Engineer: The target is a MarR family EPS-associated transcriptional regulator from Pseudomonadota: MTTRRQTANDDTLFWTLKLLQENPGVTQRTLAKEVGINVSSINFCLKALVEKGWIKMGNFSKNPDKLSYAYLLTPTGVAEKAALTRRFLQRKMAEYEKLREEIEALQLEAGQPSTSTPAKPGL

The starting nanobody is: QVQLVESGGGLVQAGGSLRLSCAASGYTFGLDVSGWYRQAPGKERELVAGINSNLGLTYYADSVKGRFTISRDNAKNTVYLQMNSLKPEDTAVYYCAAGSEDEGRWSYWGQGTQVTVSS

This is the structural model for those sequences.
């Protein structure tokens, strides 16, 4: 399983969909800056989202002199973002647990008490 | 400078079809969004259809969905609006617009072409 490339693509998809949901009128340049990748990579990501049917073009402004163009999540896109959110959270929790274990090991090596971990459920 | 020239307007019977064209000339680099607006006498200008040809996204107003189709020929720098099943309510001056997604505004407008749909 190619976990590194899949994880990077999932993170990019997650952040892109999250930013689009929060600010539908955002530009590709701003998306690239916020996600931390180049504009060409954002363009490829948006093309993939369009091909999947997860985003659509919408009318963002009632002012006819402004570009009323916006990227909107379709119902399918909303559902898929929810799935990405769950996977992203699972990865972040796994990273947290691994970091916690590393800190405890270092504390034992240094003779320090371990960091606070909930002692047991049901207290 | 970019100039947008509309053509294809005219008089048509209800139920008929017209195809509007919007030819862009000049330096069109960075103009990745196009749209068609219409304005009937005494009404505000409204966005009828829009296209981002780079992403393959289109937008249609509810009043024209299923009847109108926007498309772009990148080689000719021309945007089309195919209007089918025309109704008297579609009577208006139609304007094309071009803009940059990055700038968030319509930078250029055509002079308009009249479409009249007789009952």
């Amino acid at each position: 399983m190619t976990t590194r490339r899949q994880t990077a693509n999932d993170d990019t998809l997650f952040w892109t969909l999250k930013l689009l949901q929060e600010n539908p009128g955002v530009t590709q340049r701003t998306l690239a800056k916020e996600v931390g990748i180049n504009v060409s990579s954002i363009n490829f990501c948006l093309k993939a989202l369009v091909e999947k049917g997860w985003i659509k073009m919408g009318n963002f402004s009632k002012n006819p002199d402004k570009l009323s163009y916006a990227y909107l999540l379709t119902p399918t896109g909303v559902a898929e973002k929810a799935a990405l959110t769950r996977r992203f959270l699972q990865r972040k929790m796994a990273e947290y647990e691994k970091l916690r274990e590393e800190i405890e090991a270092l504390q034992l090596e240094a003779g320090q008490p371990s960091t606070s971990t909930p002692a047991k459920p049901g207290l | 400078q970019v100039q947008l020239v509309e053509s294809g307007g005219g008089l048509v019977q209800a139920g008929g079809s017209l195809r509007l064209s919007c030819a862009a000339s000049g330096y069109t680099f960075g103009l990745d969004v196009s749209g068609w607006y219409r304005q009937a006498p005494g009404k505000e200008r409204e966005l009828v259809a829009g296209i981002n040809s780079n992403l393959g996204l289109t937008y249609y107003a509810d009043s024209v969905k299923g009847r109108f189709t926007i498309s772009r020929d990148n080689a000719k720098n021309t945007v089309y609006l195919q209007m089918n099943s025309l109704k008297p309510e579609d009577t208006a001056v139609y304007y094309c617009a071009a803009g940059s997604e990055d700038e968030g505004r319509w930078s250029y407008w055509g002079q308009g072409t009249q479409v009249t749909v007789s009952s």

Analyst: All structures and binding changes here are computational predictions, not observations.

Engineer: How does a candidate with L to I at position 55, L to H at 57 and G to Q at 104, numbering each chain sequentially, stack up against the starting binder?

Analyst: Behind it in predicted binding, so the start remains the incumbent. Binder H57 keeps target V50 and M57 but loses K56 and Y71, and binder N54 loses its hydrogen bond to target N43. Gains by the other replacements, at target K47, G25 and T27, apparently don't compensate.

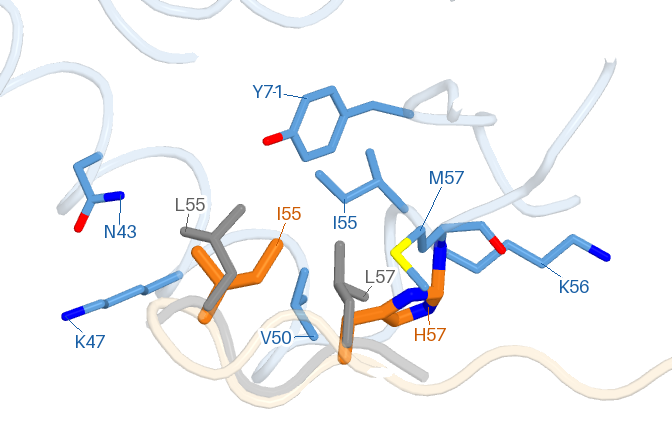
L to I at 55 and L to H at 57 near target K47 and V50, with old side chains gray, new ones orange and target residues blue. Only one of the repeated predictions is pictured each time, with dashes for its possible hydrogen bonds; the text follows the consensus of the predictions, so the two can differ.

Engineer: Does the binder hold tighter with L to P at position 57, G to T at 104 and R to T at 105?

Analyst: Seemingly not; its predicted grip loosens greatly, and no reliable pose emerges. Binder L57 lies against target V50, K56, M57 and Y71. Proline might distort that stretch of CDR2, though its effect isn't isolated.

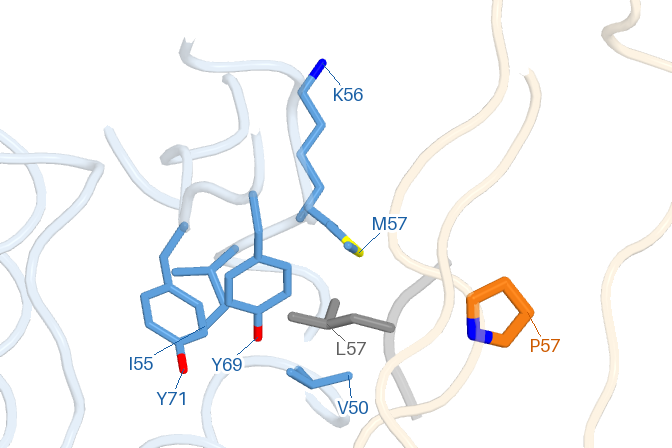
L to P at 57, overlaid on the incumbent's pose near target V50 and M57.

Engineer: Will G to Y at position 56 and D to G at 102 strengthen engagement?

Analyst: No, it is predicted to weaken. Position 56 makes no stable contact either way. Binder G102 trades a salt bridge with target R29 for a backbone hydrogen bond, and binder G104 loses its backbone bond to target L67. The missing charge plausibly matters.

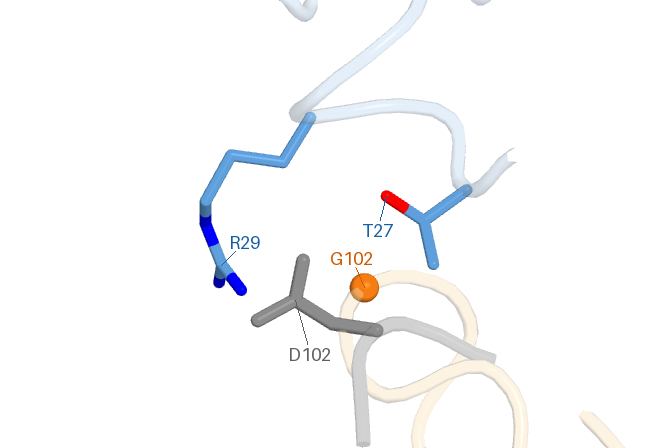
D to G at 102 beside target T27 and R29.

Engineer: Where do L to W at position 57 and E to T at 101 leave the candidate?

Analyst: Far behind in modelled binding, with its placement uncertain. Binder E101 hydrogen-bonds to target Y71 and the Q28 backbone. Threonine may fall short of them, while tryptophan may crowd the leucine's site.

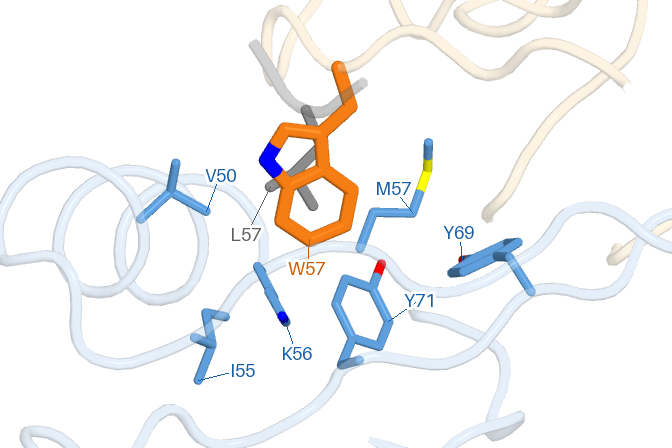
L to W at 57 near target V50, M57 and Y71.

Engineer: Is the grip tighter with G to D at position 50 and E to Y at 101?

Analyst: Apparently not; the computed grip is much looser, without a dependable pose. Aspartate adds charge where binder G50 grazes hydrophobic target M57, and tyrosine may be unable to reproduce the glutamate's hydrogen bonds.

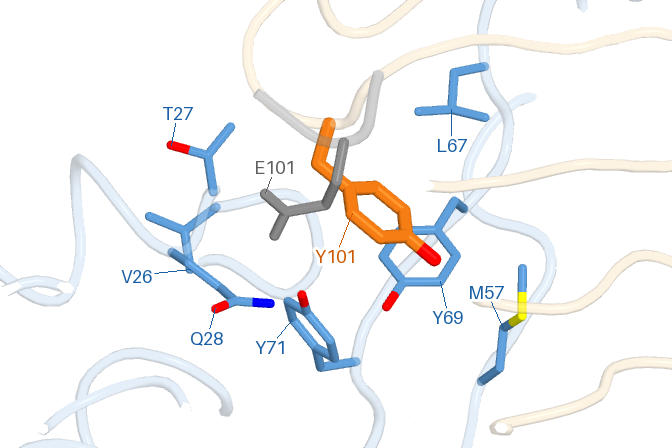
E to Y at 101, overlaid on the incumbent's pose near target Q28 and Y71.

Engineer: Will the binder engage more strongly with N to V at position 54, L to Y at 55 and Y to N at 59?

Analyst: No, far less strongly, the prediction says. The original residues respectively bond to target N43, rest against L46 and Y71, and cover M57 through N59. The new contacts are unresolved, so no single cause stands out.

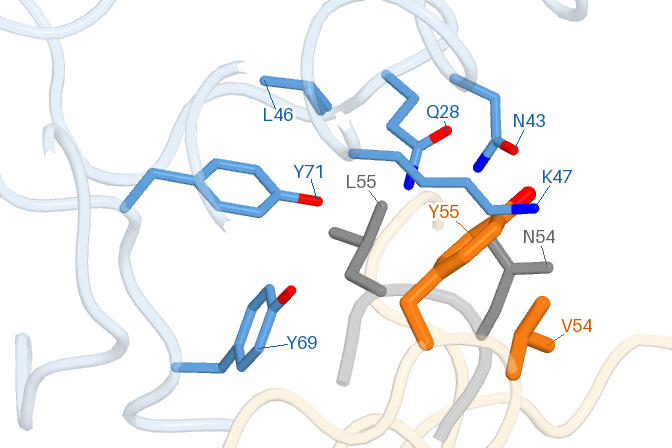
L to Y at 55 and N to V at 54, overlaid on the incumbent's pose near target N43 and L46.

Engineer: How do L to Q at position 57, E to Q at 101 and G to P at 104 compare with the incumbent?

Analyst: Behind it in predicted binding, with no trustworthy pose. Possible costs include polarity beside target V50, a lost charge near target Q28, and a constrained backbone where binder G104 bonds to target L67.

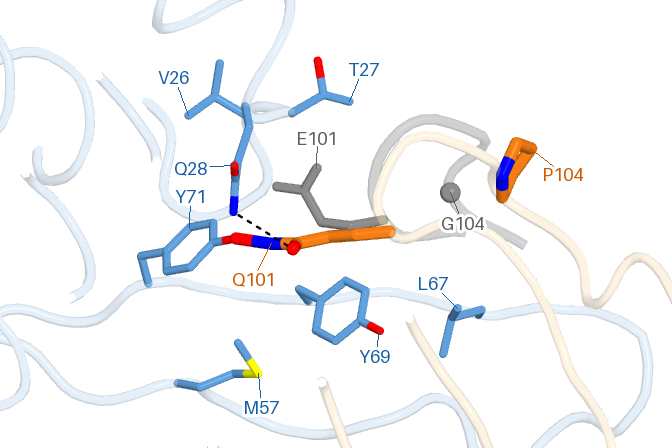
E to Q at 101 and G to P at 104 near target Q28 and L67.

Engineer: Do L to S at position 55 and T to W at 58 tighten the hold?

Analyst: Seemingly not; the modelled hold loosens sharply, and the geometry is unclear. Serine probably cannot replace leucine's hydrophobic contact with target L46 and Y71. Tryptophan also adds bulk where binder T58 only brushes target M57.

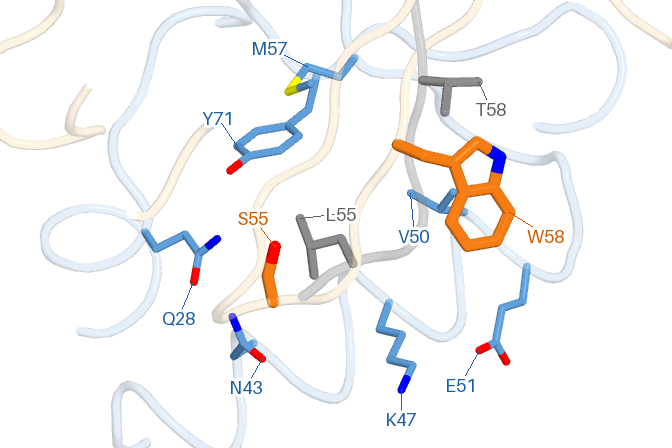
L to S at 55 and T to W at 58 near target M57 and Y71.

Engineer: Will N to S at position 52, T to E at 58 and W to I at 106 make engagement stronger?

Analyst: No, weaker engagement is expected. Binder S52 loses the hydrogen bond to target Y69, while position 58 stays peripheral. Binder I106 still touches target L67 but, lacking tryptophan's ring NH, drops the bond to the target's K66 backbone.

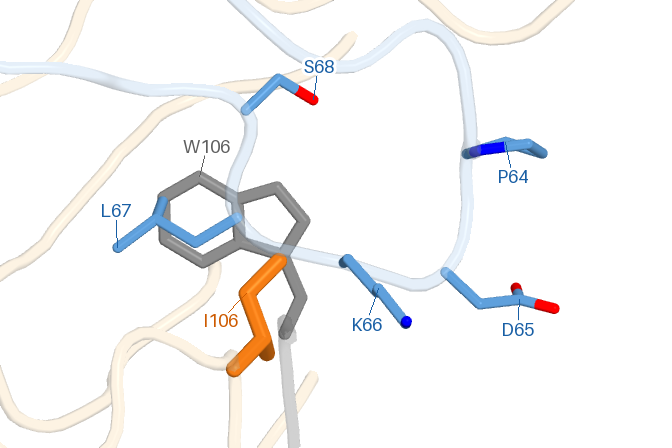
W to I at 106 beside target K66 and L67.

Engineer: How does a candidate with F to S at position 29, N to L at 52 and G to R at 104 stack up?

Analyst: Far ahead in predicted binding, and it becomes the incumbent. Binder R104 swaps glycine's backbone bond with target L67 for hydrogen bonds to the target backbone at G25, V26 and Y69, which suits arginine's reach and multiple donors. Binder L52 gives up a hydrogen bond but nestles against target M57, Y69 and Y71. Position 29 has no lasting contact before or after. No replacement can take sole credit.

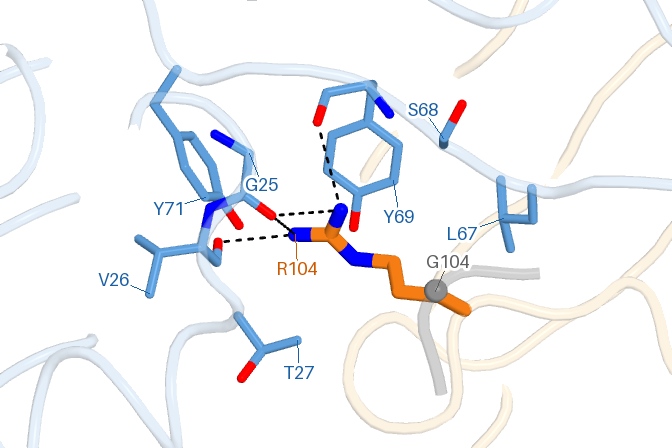
G to R at 104 near target G25, V26 and Y69.

Engineer: Does that incumbent hold tighter with L to V at position 52, E to D at 101 and R to E at 104?

Analyst: Seemingly not; its predicted grip slackens greatly. Binder V52 loses target Y71, and binder D101 bonds to target Y69 instead of Y71. Binder E104 makes only a backbone bond to target L67, presumably because its carboxylate cannot donate hydrogen bonds as arginine does.

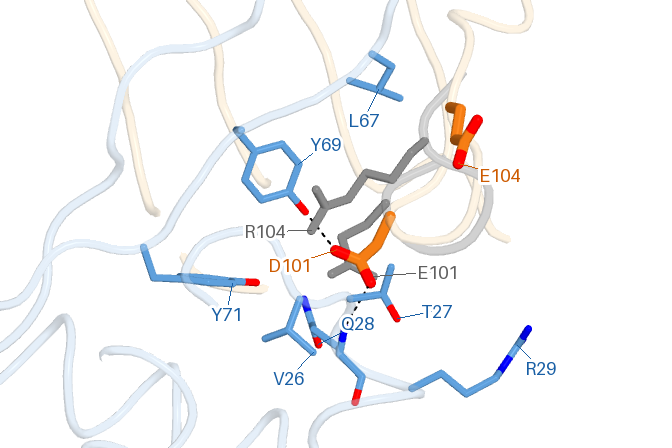
E to D at 101 and R to E at 104 near target T27 and Y69.

Engineer: Will E to H at position 101 and R to L at 104 let it engage more strongly?

Analyst: No, much less strongly in the model. Histidine touches target Q28 and Y69 without the glutamate's hydrogen bonds. Leucine loses the arginine's network, leaving a backbone bond to target L67. Both losses suggest this patch favors polar partners.

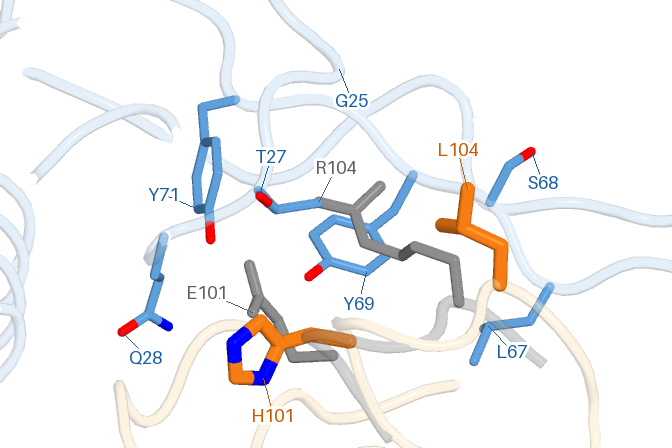
R to L at 104 and E to H at 101 near target G25 and Q28.

Engineer: How do V to W at position 33 and E to L at 101 fare against the incumbent?

Analyst: Far behind in computed binding, with no settled pose. Binder V33 sits against target F60, L67 and Y69, where tryptophan may not fit, and leucine's side chain cannot form the glutamate's hydrogen bonds.

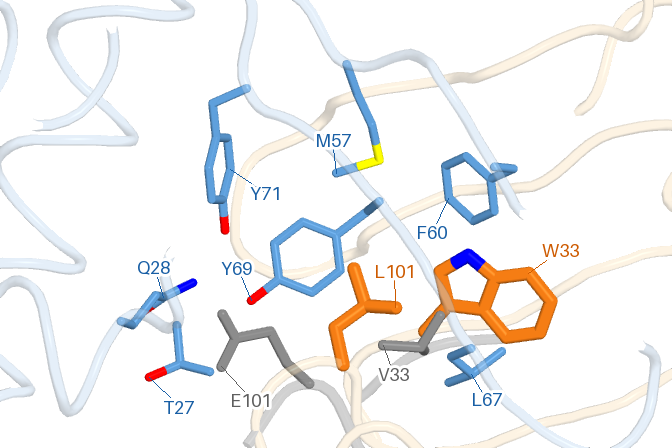
E to L at 101 and V to W at 33 near target Q28 and F60.

Engineer: Is the hold tighter with L to S at position 52 and T to P at 58?

Analyst: Seemingly yes; the predicted hold tightens, and both replacements join the incumbent. The contacts don't explain it: binder S52 gives up most of leucine's packing, binder R104 no longer rests on target Y69, and proline, like threonine, merely skims target M57.

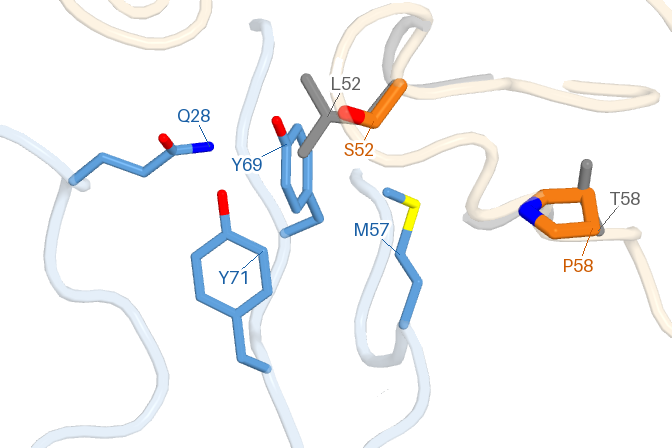
L to S at 52 and T to P at 58 near target M57 and Y69.

Engineer: Will G to A at position 50 and L to S at 55 strengthen that incumbent's engagement?

Analyst: No, modelled engagement is far weaker. Serine largely gives up leucine's packing against target L46, K47 and Y71. Alanine meets target Y69, while the binder's framework contacts shift from target F60 and P64 to S68, suggesting a changed seating.

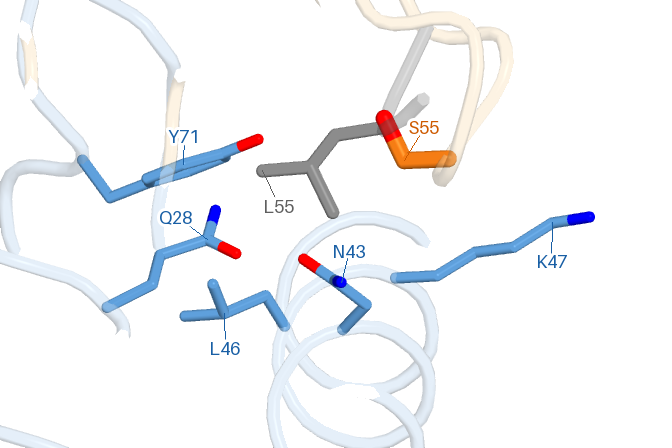
L to S at 55 near target L46, K47 and Y71.

Engineer: Where does a candidate with S to I at position 52 and Y to V at 59 stand?

Analyst: Behind the incumbent in predicted binding. Isoleucine restores packing against target M57, Y69 and Y71, but valine loses target G58, and binder E101 loses target Y69. Losing the broad aromatic ring may outweigh the added contacts.

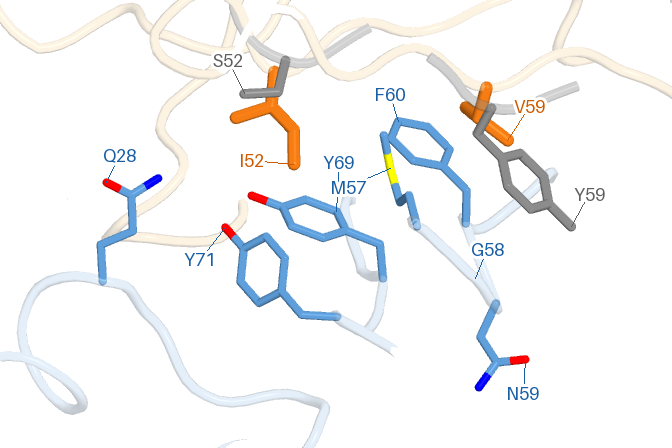
Y to V at 59 and S to I at 52 near target M57, G58 and F60.

Engineer: Do G to R at position 99 and D to H at 102 give a tighter grip?

Analyst: Apparently not; the computed grip is far looser, and the pose is unreliable. Histidine removes the negative partner of target R29, while arginine may crowd the spot where binder G99 grazes target L67.

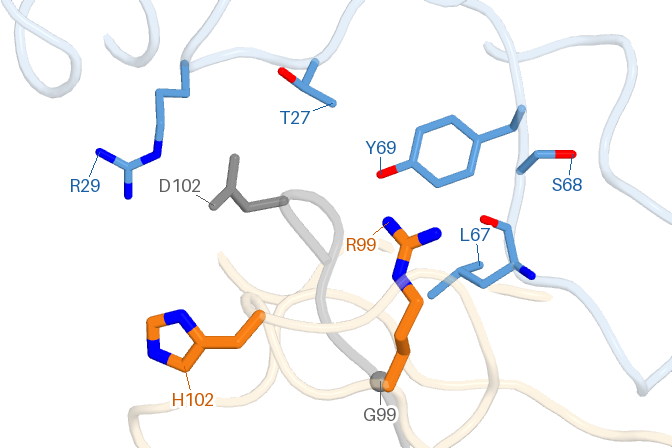
D to H at 102 and G to R at 99, overlaid on the incumbent's pose near target R29 and L67.

Engineer: Which design is best overall?

Analyst: The one carrying F to S at position 29, N to S at 52, T to P at 58 and G to R at 104. It has a confidently modelled interface and far better predicted binding than the start: QVQLVESGGGLVQAGGSLRLSCAASGYTSGLDVSGWYRQAPGKERELVAGISSNLGLPYYADSVKGRFTISRDNAKNTVYLQMNSLKPEDTAVYYCAAGSEDERRWSYWGQGTQVTVSS

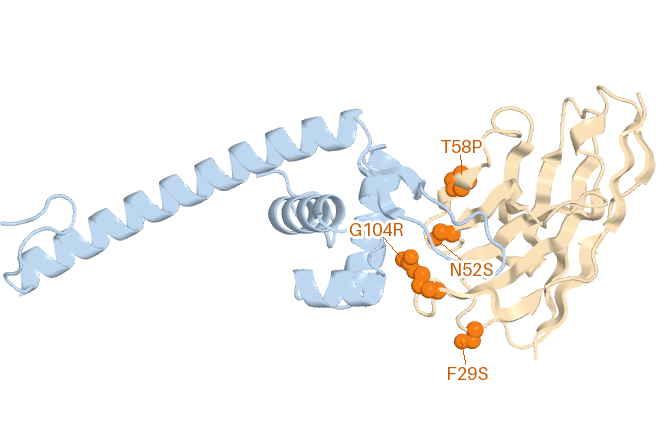
The final complex, with target pale blue, binder pale orange and side chains differing from the start as orange spheres.

Engineer: What does this target want from a binder?

Analyst: The predictions favor polar anchors in CDR3: E101 bonding to target Y71 and the Q28 backbone, D102 pairing with target R29, and R104 reaching the target's G25 backbone. Binder W106 adds aromatic packing and a bond to the target's K66 backbone.

They also favor binder leucines at 55 and 57 against the target helix bearing L46 and V50, and binder Y59 along target M57, G58 and F60. Compact binder V33 sits against target F60 and L67, while framework residues cover target F60 and P64. Binder position 52 need not be bulky.

Since replacements always come in groups, individual preferences remain inferences. Still, the predictions argue against removing those CDR3 charges, substituting either leucine, shrinking binder Y59 or W106, or adding bulk at binder positions 33, 50 and 99.